Fitting a minibinder helix to a DUF4198 protein

How does a helix grip a surface of beta strands where small nonpolar side chains, hydroxyl groups and positive charges lie close together? It must cover the nonpolar patches without leaving polar groups buried and unpaired. That is the problem posed by this site on a DUF4198 domain-containing protein from Pseudomonadota.

Target sequence: MKKIFTTAVLAASVALSGNVLAHGAKAKHGGIVQSAGDLAFELVTKDGSTTIYVDDHGKDRPTAGASGTLTVLKGAQKTSLPLEAGGNNTLVVTGDAKLAPGNKAVAAVTFADKKAVSVRFSIK

Starting minibinder, 80 residues: SQDPSNMTPAEKRREARRKRMMLRMLAMMIRMLRRMIRRAERMGPGARRERMLSMLAKMLWETLNAYQIVSIELEEILAN

A model of the two together, with the target as the first chain:
């Protein structure tokens, strides 16, 4: 009984997490969406430029006065680049992040109201 | 470089233990920083309050960033 209960709990947890999040992501800009601190962050890479769009419960969250760092992890290598407000609800990476499939990225952001969040992306 | 694919099982266990301890410390720092921010928010308006909140916000996002990075590194050790 204990072994069956443990196995069932583990399997249910994996199924709920994987199926809903992996397919249900509602990207507005064709990027990778992840949630942190009651906000949604959509990471988009195009032509060497990386932009993060910030959404607050379906509404664009203004990023004036926000800043932070994007840290890219390529195996054991880590590279950090500045994130700066890019107008409207965007944060823009200064420089080329050179994101590739299999990389992980962590955005650490502080907003003008001093809210601090960190969000993780797995690059497809 | 801390490439998990080049570590012995004993090295992986030691490094995983170290990273778990770091995560516990970072989690405590996050909780402490959030309490300090709440206290600073109750200070009277003025330049001292704004300097304190700005410093604490910077420390908090640095600590949150470190937490995520160490968490990813631990996951990579455990996956290999």
């Amino acid at each position: 009984m204990k072994k069956i209960f443990t196995t069932a709990v583990l399997a249910a947890s994996v199924a709920l997490s994987g199926n809903v999040l992996a397919h249900g992501a509602k990207a507005k800009h064709g990027g990778i969406v992840q949630s942190a601190g009651d906000l949604a962050f959509e990471l988009v890479t195009k032509d060497g430029s990386t932009t993060i769009y910030v959404d607050d419960h379906g509404k664009d969250r203004p990023t004036a006065g926000a800043s932070g760092t994007l840290t890219v992890l390529k195996g054991a290598q880590k590279t950090s680049l500045p994130l700066e407000a890019g107008g409207n609800n965007t944060l823009v990476v200064t420089g080329d992040a050179k994101l590739a499939p299999g990389n992980k990225a962590v955005a650490a952001v502080t907003f003008a109201d001093k809210k601090a969040v960190s969000v993780r992306f797995s690059i497809k | 470089s801390q490439d998990p694919s080049n570590m012995t099982p004993a090295e992986k266990r030691r490094e995983a233990r170290r990273k778990r301890m770091m995560l516990r410390m970072l989690a405590m720092m996050i909780r402490m920083l959030r309490r300090m921010i709440r206290r600073a928010e109750r200070m009277g308006p003025g330049a001292r309050r704004e300097r304190m909140l700005s410093m604490l916000a910077k420390m908090l996002w640095e600590t949150l960033n470190a937490y995520q990075i160490v968490s990813i590194e631990l996951e990579e050790i455990l996956a290999n």

All structures and outcomes here are computed, by modelling each complex and assessing its interface, rather than measured.

The binder's second helix lies across the strands. In its middle, Leu60, Trp61 and Leu64 cover a patch around target Ala108 and Ala116. On either side, binder Glu50, Glu73 and Glu75 pair with target Lys114, Lys78 and Arg120, respectively. Each variant is compared with the parent sequence, the best design so far. Mutations always refer to the binder and lie in its second helix unless noted.

1. What happens when S54T adds a methyl group and Q68N shortens an amide side chain? Prediction: the variant ranks far better and becomes the parent sequence. Binder Gln68 hydrogen-bonds to target Arg120 and the Ser118 backbone. In a shifted pose, Asn68 bonds to Ser118 and rests against Arg120, still touching target Val106. Binder residue 54 only grazes target Lys114 either way. The shorter amide may seat the helix better, but neither mutation is tested alone.

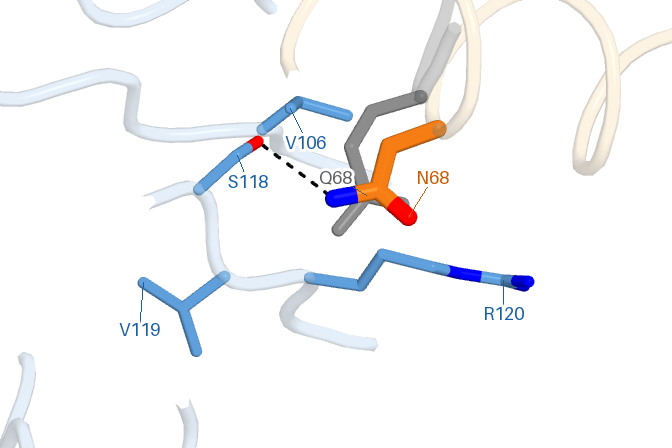
Q68N with target Val106, Ser118 and Arg120, showing the old side chain in gray, the new in orange and the target residues in blue. Each close-up shows one of several predicted models, with close polar atoms joined by dashes; some don't hold up in repeat predictions, and the text doesn't count them.

2. How does L64M, trading branched leucine for flexible methionine, affect the interface? Prediction: computed affinity falls sharply, and the parent sequence stays. Binder Leu64 sits on target Ala116 and Val117, whereas Met64 meets target Ala12 and Ser13 in a shifted pose. Binder Leu53 and Ala57 leave target Lys114, and binder Leu60 leaves Ala116, which binder Trp61 now touches. Among these neighbors, even a conservative mutation appears to unseat part of the helix.

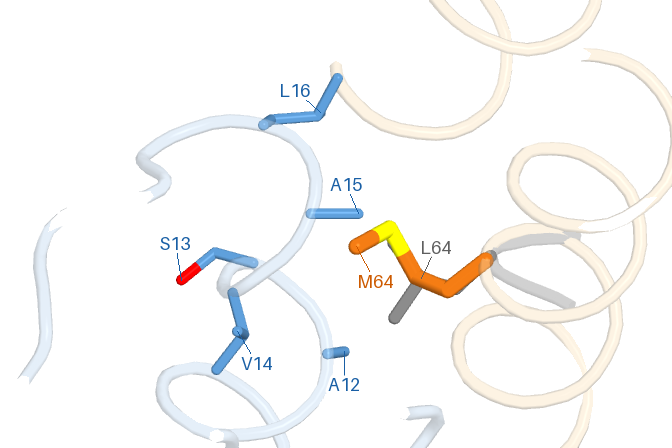
L64M with target residues Ala12 through Leu16.

3. What about two aromatic rings, introduced by N65Y and I69W? Prediction: the pair ranks far worse and is dropped. In the parent sequence, Asn65 touches target Ala108, and Ile69 lies against target Thr71 and Val106. The variant cannot be placed reliably, so its contacts are unknown. Crowding between helix and strands is plausible, though neither ring can be singled out.

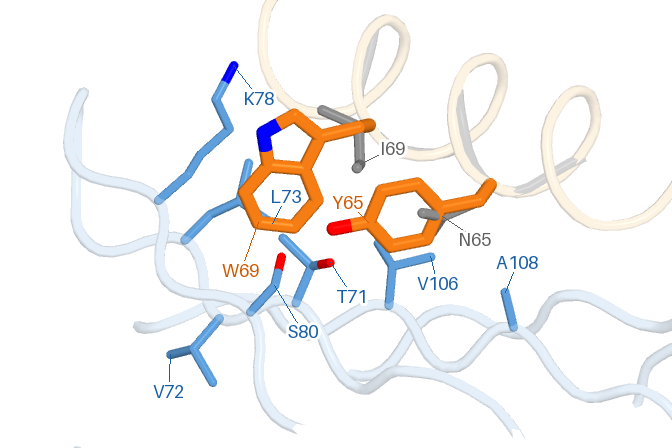
N65Y and I69W with target Thr71, Leu73, Val106 and Ala108.

4. Does combining L64Y with N68V help or hurt? Prediction: it is expected to hurt greatly, so neither mutation is kept. Binder Val68 still touches target Val106 and Arg120, but its side chain cannot make asparagine's hydrogen bond to target Ser118, which bonds to binder Asn65 instead. Binder residue 64 moves from target Ala116 and Val117 to Leu16. The pose changes, and binder Glu50, Leu53 and Ala57 lose target Lys114, which may account for part of the cost.

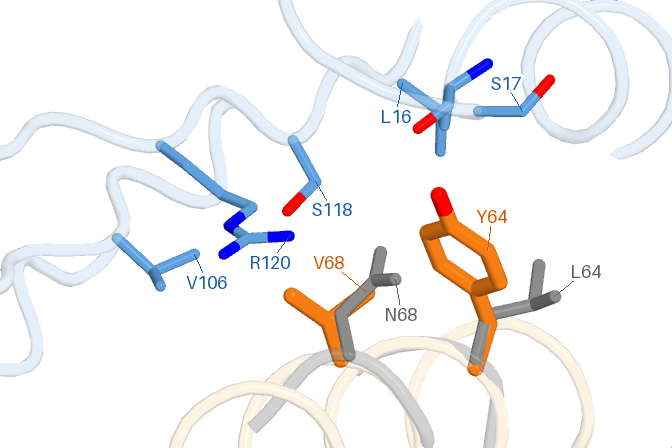
L64Y and N68V with target Leu16, Val106, Ser118 and Arg120.

5. What follows if I69V trims a side chain while E73L removes a charge? Prediction: modelled affinity decreases steeply, and the parent sequence stands. Binder Val69 keeps isoleucine's contacts with target Thr71 and Val106 and adds target Leu73. The binder's new Leu73 only brushes target Leu73 and Gly75, and the salt bridge to target Lys78 is gone. Losing that charge pair is the likelier cause, although the mutations come together.

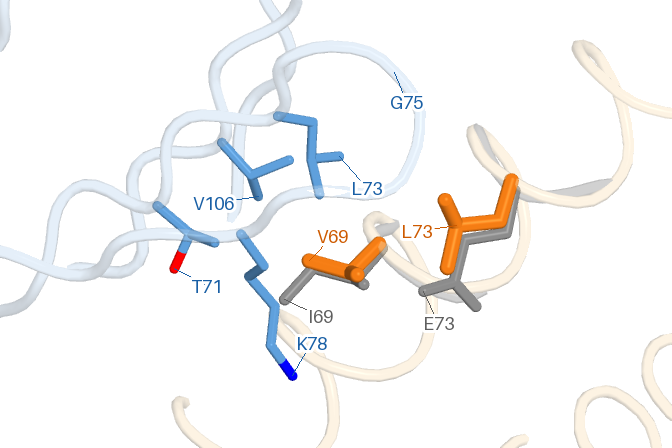
I69V and E73L with target Thr71, Leu73, Gly75, Lys78 and Val106.

6. How does E75Y fare, with an aromatic ring in place of a carboxylate? Prediction: it ranks far worse and is set aside. Binder Glu75 forms a salt bridge with target Arg120, while the tyrosine variant has no dependable pose. The contacts therefore cannot show whether the missing charge or the added ring is responsible.

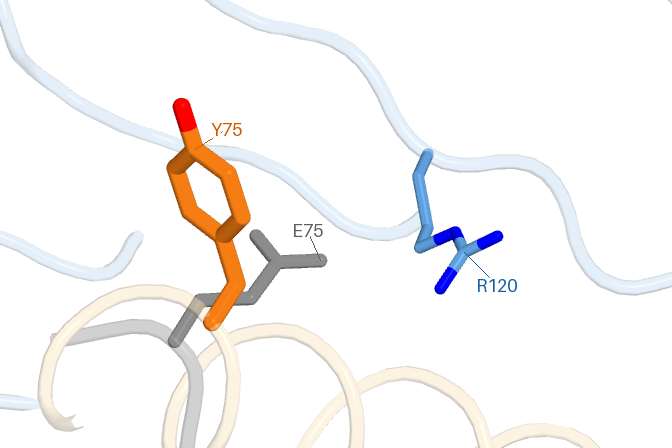
E75Y with target Arg120.

7. What do L60F and, near the binder's C terminus, A79Q do together? Prediction: they are predicted to weaken binding greatly, and both are discarded. Binder Leu60 rests on target Ala116, but Phe60 meets target Ala12 as the pose moves. Binder Glu50, Leu53 and Ala57 again lose target Lys114. Binder residue 79 makes no lasting contact in either form, so suspicion falls on the phenylalanine, without proof.

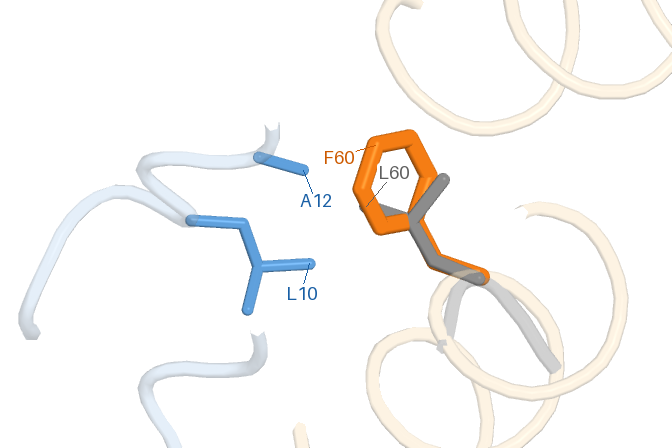
L60F with target Leu10 and Ala12.

8. Does it matter if N65Q lengthens an amide side chain by one carbon? Prediction: computed affinity rises, and Gln65 joins the parent sequence. Both versions of this binder residue touch target Ala108. The new contact appears one helical turn away, where binder Asn68 gains a hydrogen bond to the backbone of target Ser118. The longer side chain may adjust how its neighbor meets the strand.

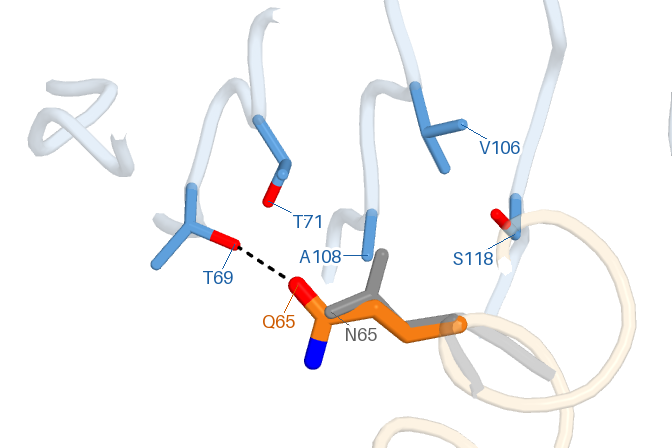
N65Q with target Thr69, Thr71, Val106, Ala108 and Ser118.

9. What results when W61A removes a large ring and L64M accompanies it? Prediction: the variant ranks better, and both mutations are carried forward. Binder Trp61 spreads over target Gly68, Thr69 and Ala108 through Thr110, bonding to the Ala108 backbone. Ala61 touches just target Ala108 and Ala116, while binder Met64 keeps leucine's place on Ala116 and Val117. Binder Gln65 gains hydrogen bonds to target Thr71 and the Thr69 backbone, and binder Thr54 gains one to target Lys114. Losses include binder Asn68's backbone bond and a salt bridge from binder Glu76 to target Lys104. Removing the ring may let the helix settle closer. L64M alone ranks far worse in variant 2, so its effect probably depends on its neighbors, of which both 61 and 65 now differ.

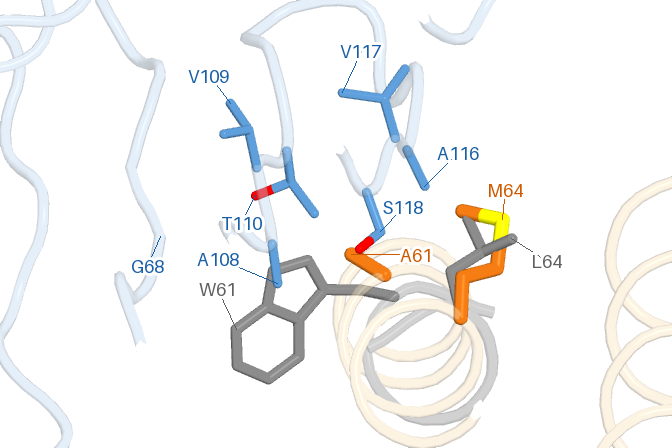
W61A and L64M with target Ala108, Thr110, Ala116 and Val117.

10. What does I69V do by itself? Prediction: modelled affinity is about unchanged, and Ile69 stays. Both binder side chains reach target Thr71, Leu73 and Val106, although binder Gln65 loses its contact with target Ala107 in the variant. This tolerance points toward E73L as the problem in variant 5, with the caution that the parent sequence has since changed.

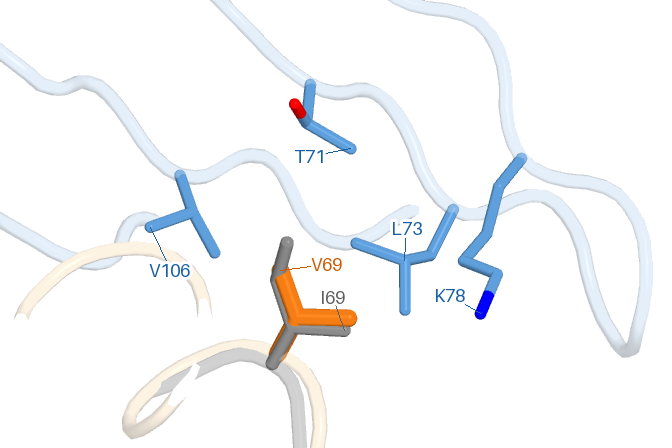
I69V with target Thr71, Leu73, Lys78 and Val106.

11. How does the design respond to N6D, which adds a negative charge in a loop near its N terminus? Prediction: it ranks about the same, and the mutation is not adopted. Neither Asn6 nor Asp6 of the binder keeps any contact with the target, which probably explains the indifference.

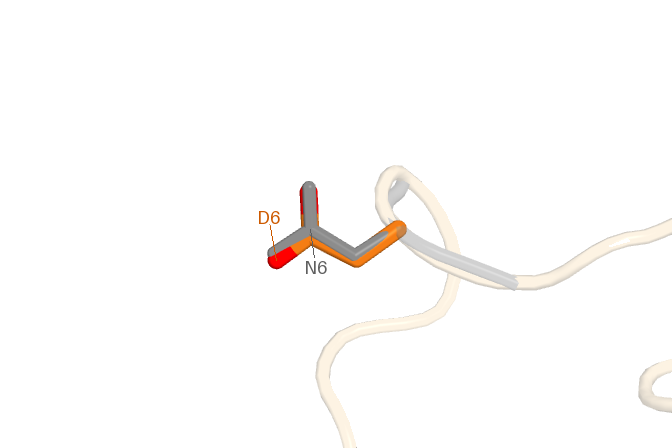
N6D, with no target residue close enough to draw.

12. And if N68D makes the same chemical change in the second helix? Prediction: computed affinity holds roughly level, so Asn68 remains. Binder Asp68 preserves the contact with target Val106 and the hydrogen bond to Ser118, and also leans on target Arg120. Meanwhile, binder Ala61 loses target Ala108 and Ala116, and binder Met64 loses Ala116. A short hydrogen-bonding side chain seems to serve here, charged or not.

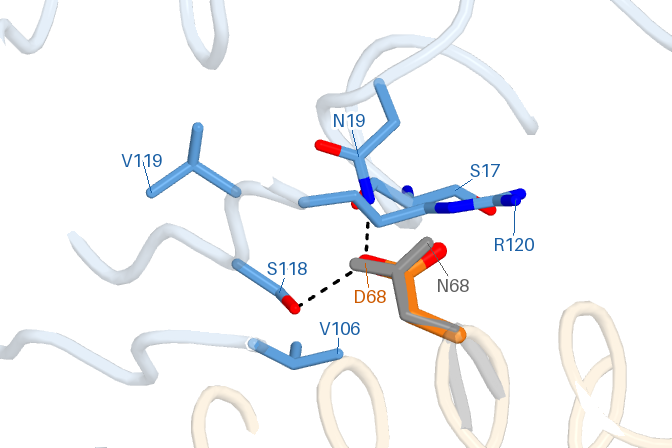
N68D with target Val106, Ser118 and Arg120.

13. What comes of shrinking one side chain with L60A and enlarging another with I69Y? Prediction: the variant ranks far worse and is not kept. Binder Tyr69 retains isoleucine's contacts with target Thr71, Leu73 and Val106 and adds a hydrogen bond to Thr71. However, binder Ala60 no longer reaches target Ala116, and in the altered pose binder Glu50, Leu53 and Thr54 lose target Lys114. Either the missing leucine or the added ring could be tilting the helix.

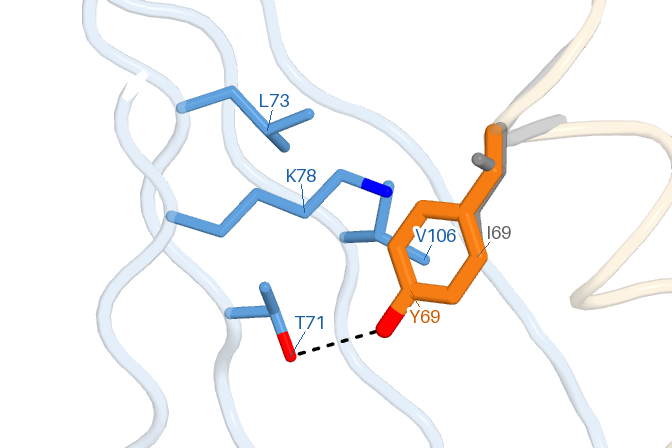
I69Y with target Thr71, Leu73, Lys78 and Val106.

14. What is the effect of M64K, which adds a positive charge, together with I69V? Prediction: the pair is expected to weaken binding, and the parent sequence is retained. Binder Lys64 trades methionine's packing against target Ala116 and Val117 for a hydrogen bond to the Ala116 backbone. Binder Val69 now only skims the target, Gln65 rearranges its hydrogen bonds, and Thr54 loses its bond to target Lys114. Since I69V alone is neutral, lysine is the likely cause, perhaps because its charge suits this nonpolar patch poorly.

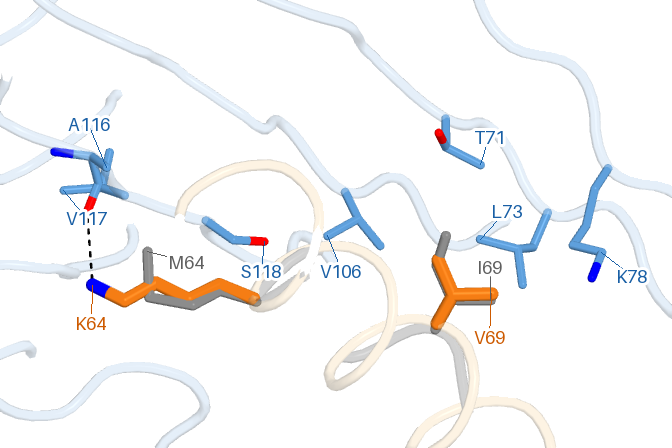
M64K and I69V with target Thr71, Leu73, Val106, Ala116 and Val117.

15. What if E75Q and E76N turn two acids into amides? Prediction: the ranking hardly moves, and both glutamates stay. Binder Gln75 gives up the salt bridge and merely grazes target Arg120. Binder residue 76 goes from faint contact with target Gly75 and Lys104 to faint contact with Gly75 alone. The Arg120 salt bridge thus looks dispensable here, suggesting that lost charge alone may not explain E75Y.

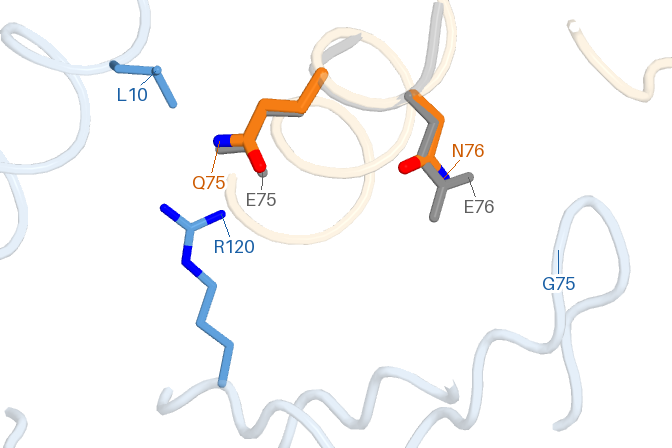
E75Q and E76N with target Leu10, Gly75 and Arg120.

16. How do E50F and K58Q, which remove opposite charges, compare with the parent sequence? Prediction: modelled affinity is much the same, and neither is adopted. Binder Phe50 lies against target Lys114, replacing glutamate's salt bridge, while binder residue 58 stays at the fringe of target Thr110. Lysine has a long hydrocarbon stem, so contact with a ring may make up for the lost charge pair.

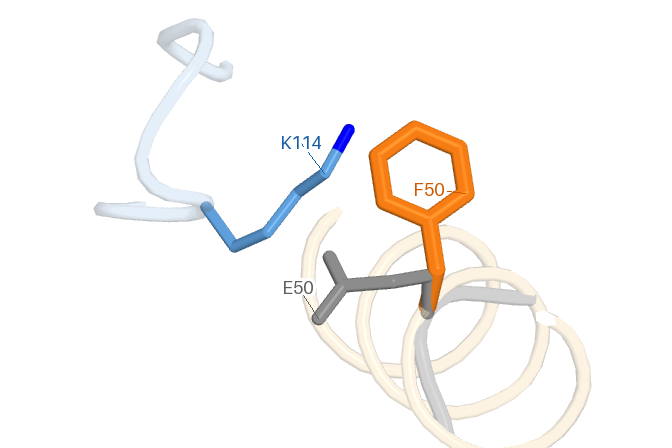
E50F with target Lys114.

17. What happens when A61L adds bulk and E75R reverses a charge? Prediction: computed affinity decreases, and the parent sequence stays. Binder Leu61 adds target Val109 to alanine's contacts with Ala108 and Ala116, but binder Arg75 loses touch with target Arg120. Although binder Asn68 gains hydrogen bonds, binder Gln65 loses those to the target Thr69 and Val106 backbones, and binder Thr54 loses its bond to target Lys114. Leucine may prop the helix away, or the two arginines may repel, and this variant cannot separate the effects.

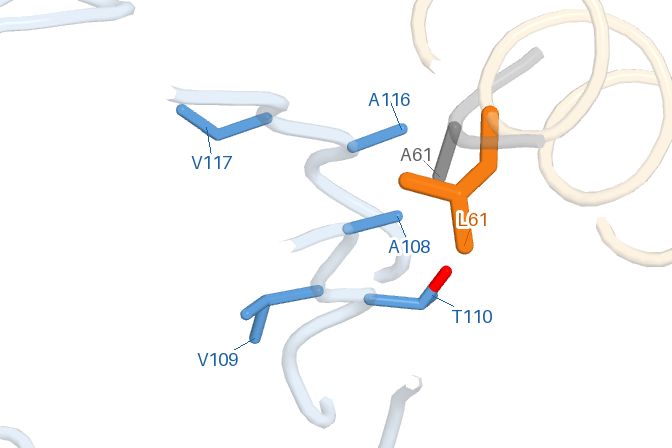
A61L with target Ala108, Val109 and Ala116.

The best design overall is variant 9, which carries S54T, W61A, L64M, N65Q and Q68N. It ranks far better than the starting design, and its interface is predicted with confidence.

Final sequence: SQDPSNMTPAEKRREARRKRMMLRMLAMMIRMLRRMIRRAERMGPGARRERMLTMLAKMLAETMQAYNIVSIELEEILAN

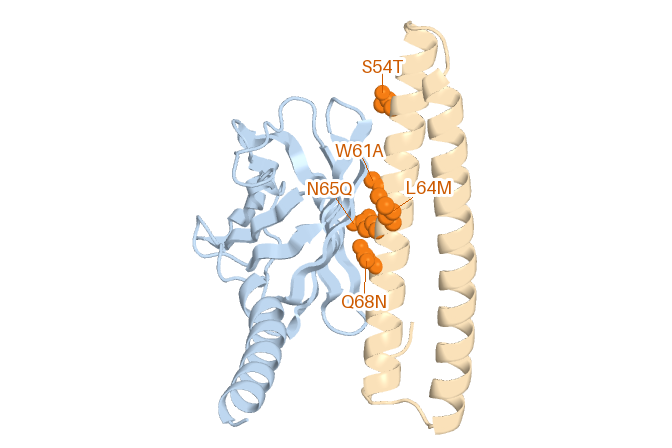
The final complex, with the target in pale blue, the binder in pale orange and side chains that differ from the start as orange spheres.

The predictions favor a helix that meets this target with small or medium side chains. Binder Leu60, Ala61 and Met64 together cover target Ala108, Ala116 and Val117, with methionine favored only alongside binder Ala61 and Gln65. Isoleucine or valine at binder position 69 suits target Thr71, Leu73 and Val106. Between these patches, the models favor glutamine at binder position 65, reaching target Thr71 and the strand backbones, and asparagine or aspartate at 68, bonding to target Ser118.

At the edges, binder Glu73 appears worth keeping opposite target Lys78, whereas binder position 50 tolerates phenylalanine and 75 tolerates glutamine in the pairs tested. The predictions disfavor tyrosine at binder position 75 and probably lysine at 64. Variants with aromatic rings at 60, 64, 65 or 69, alanine at 60, leucine at 61 or arginine at 75 also rank lower, though each carries a second mutation. A recurring warning sign is a shifted pose that pulls the helix off target Lys114, even when new contacts form elsewhere.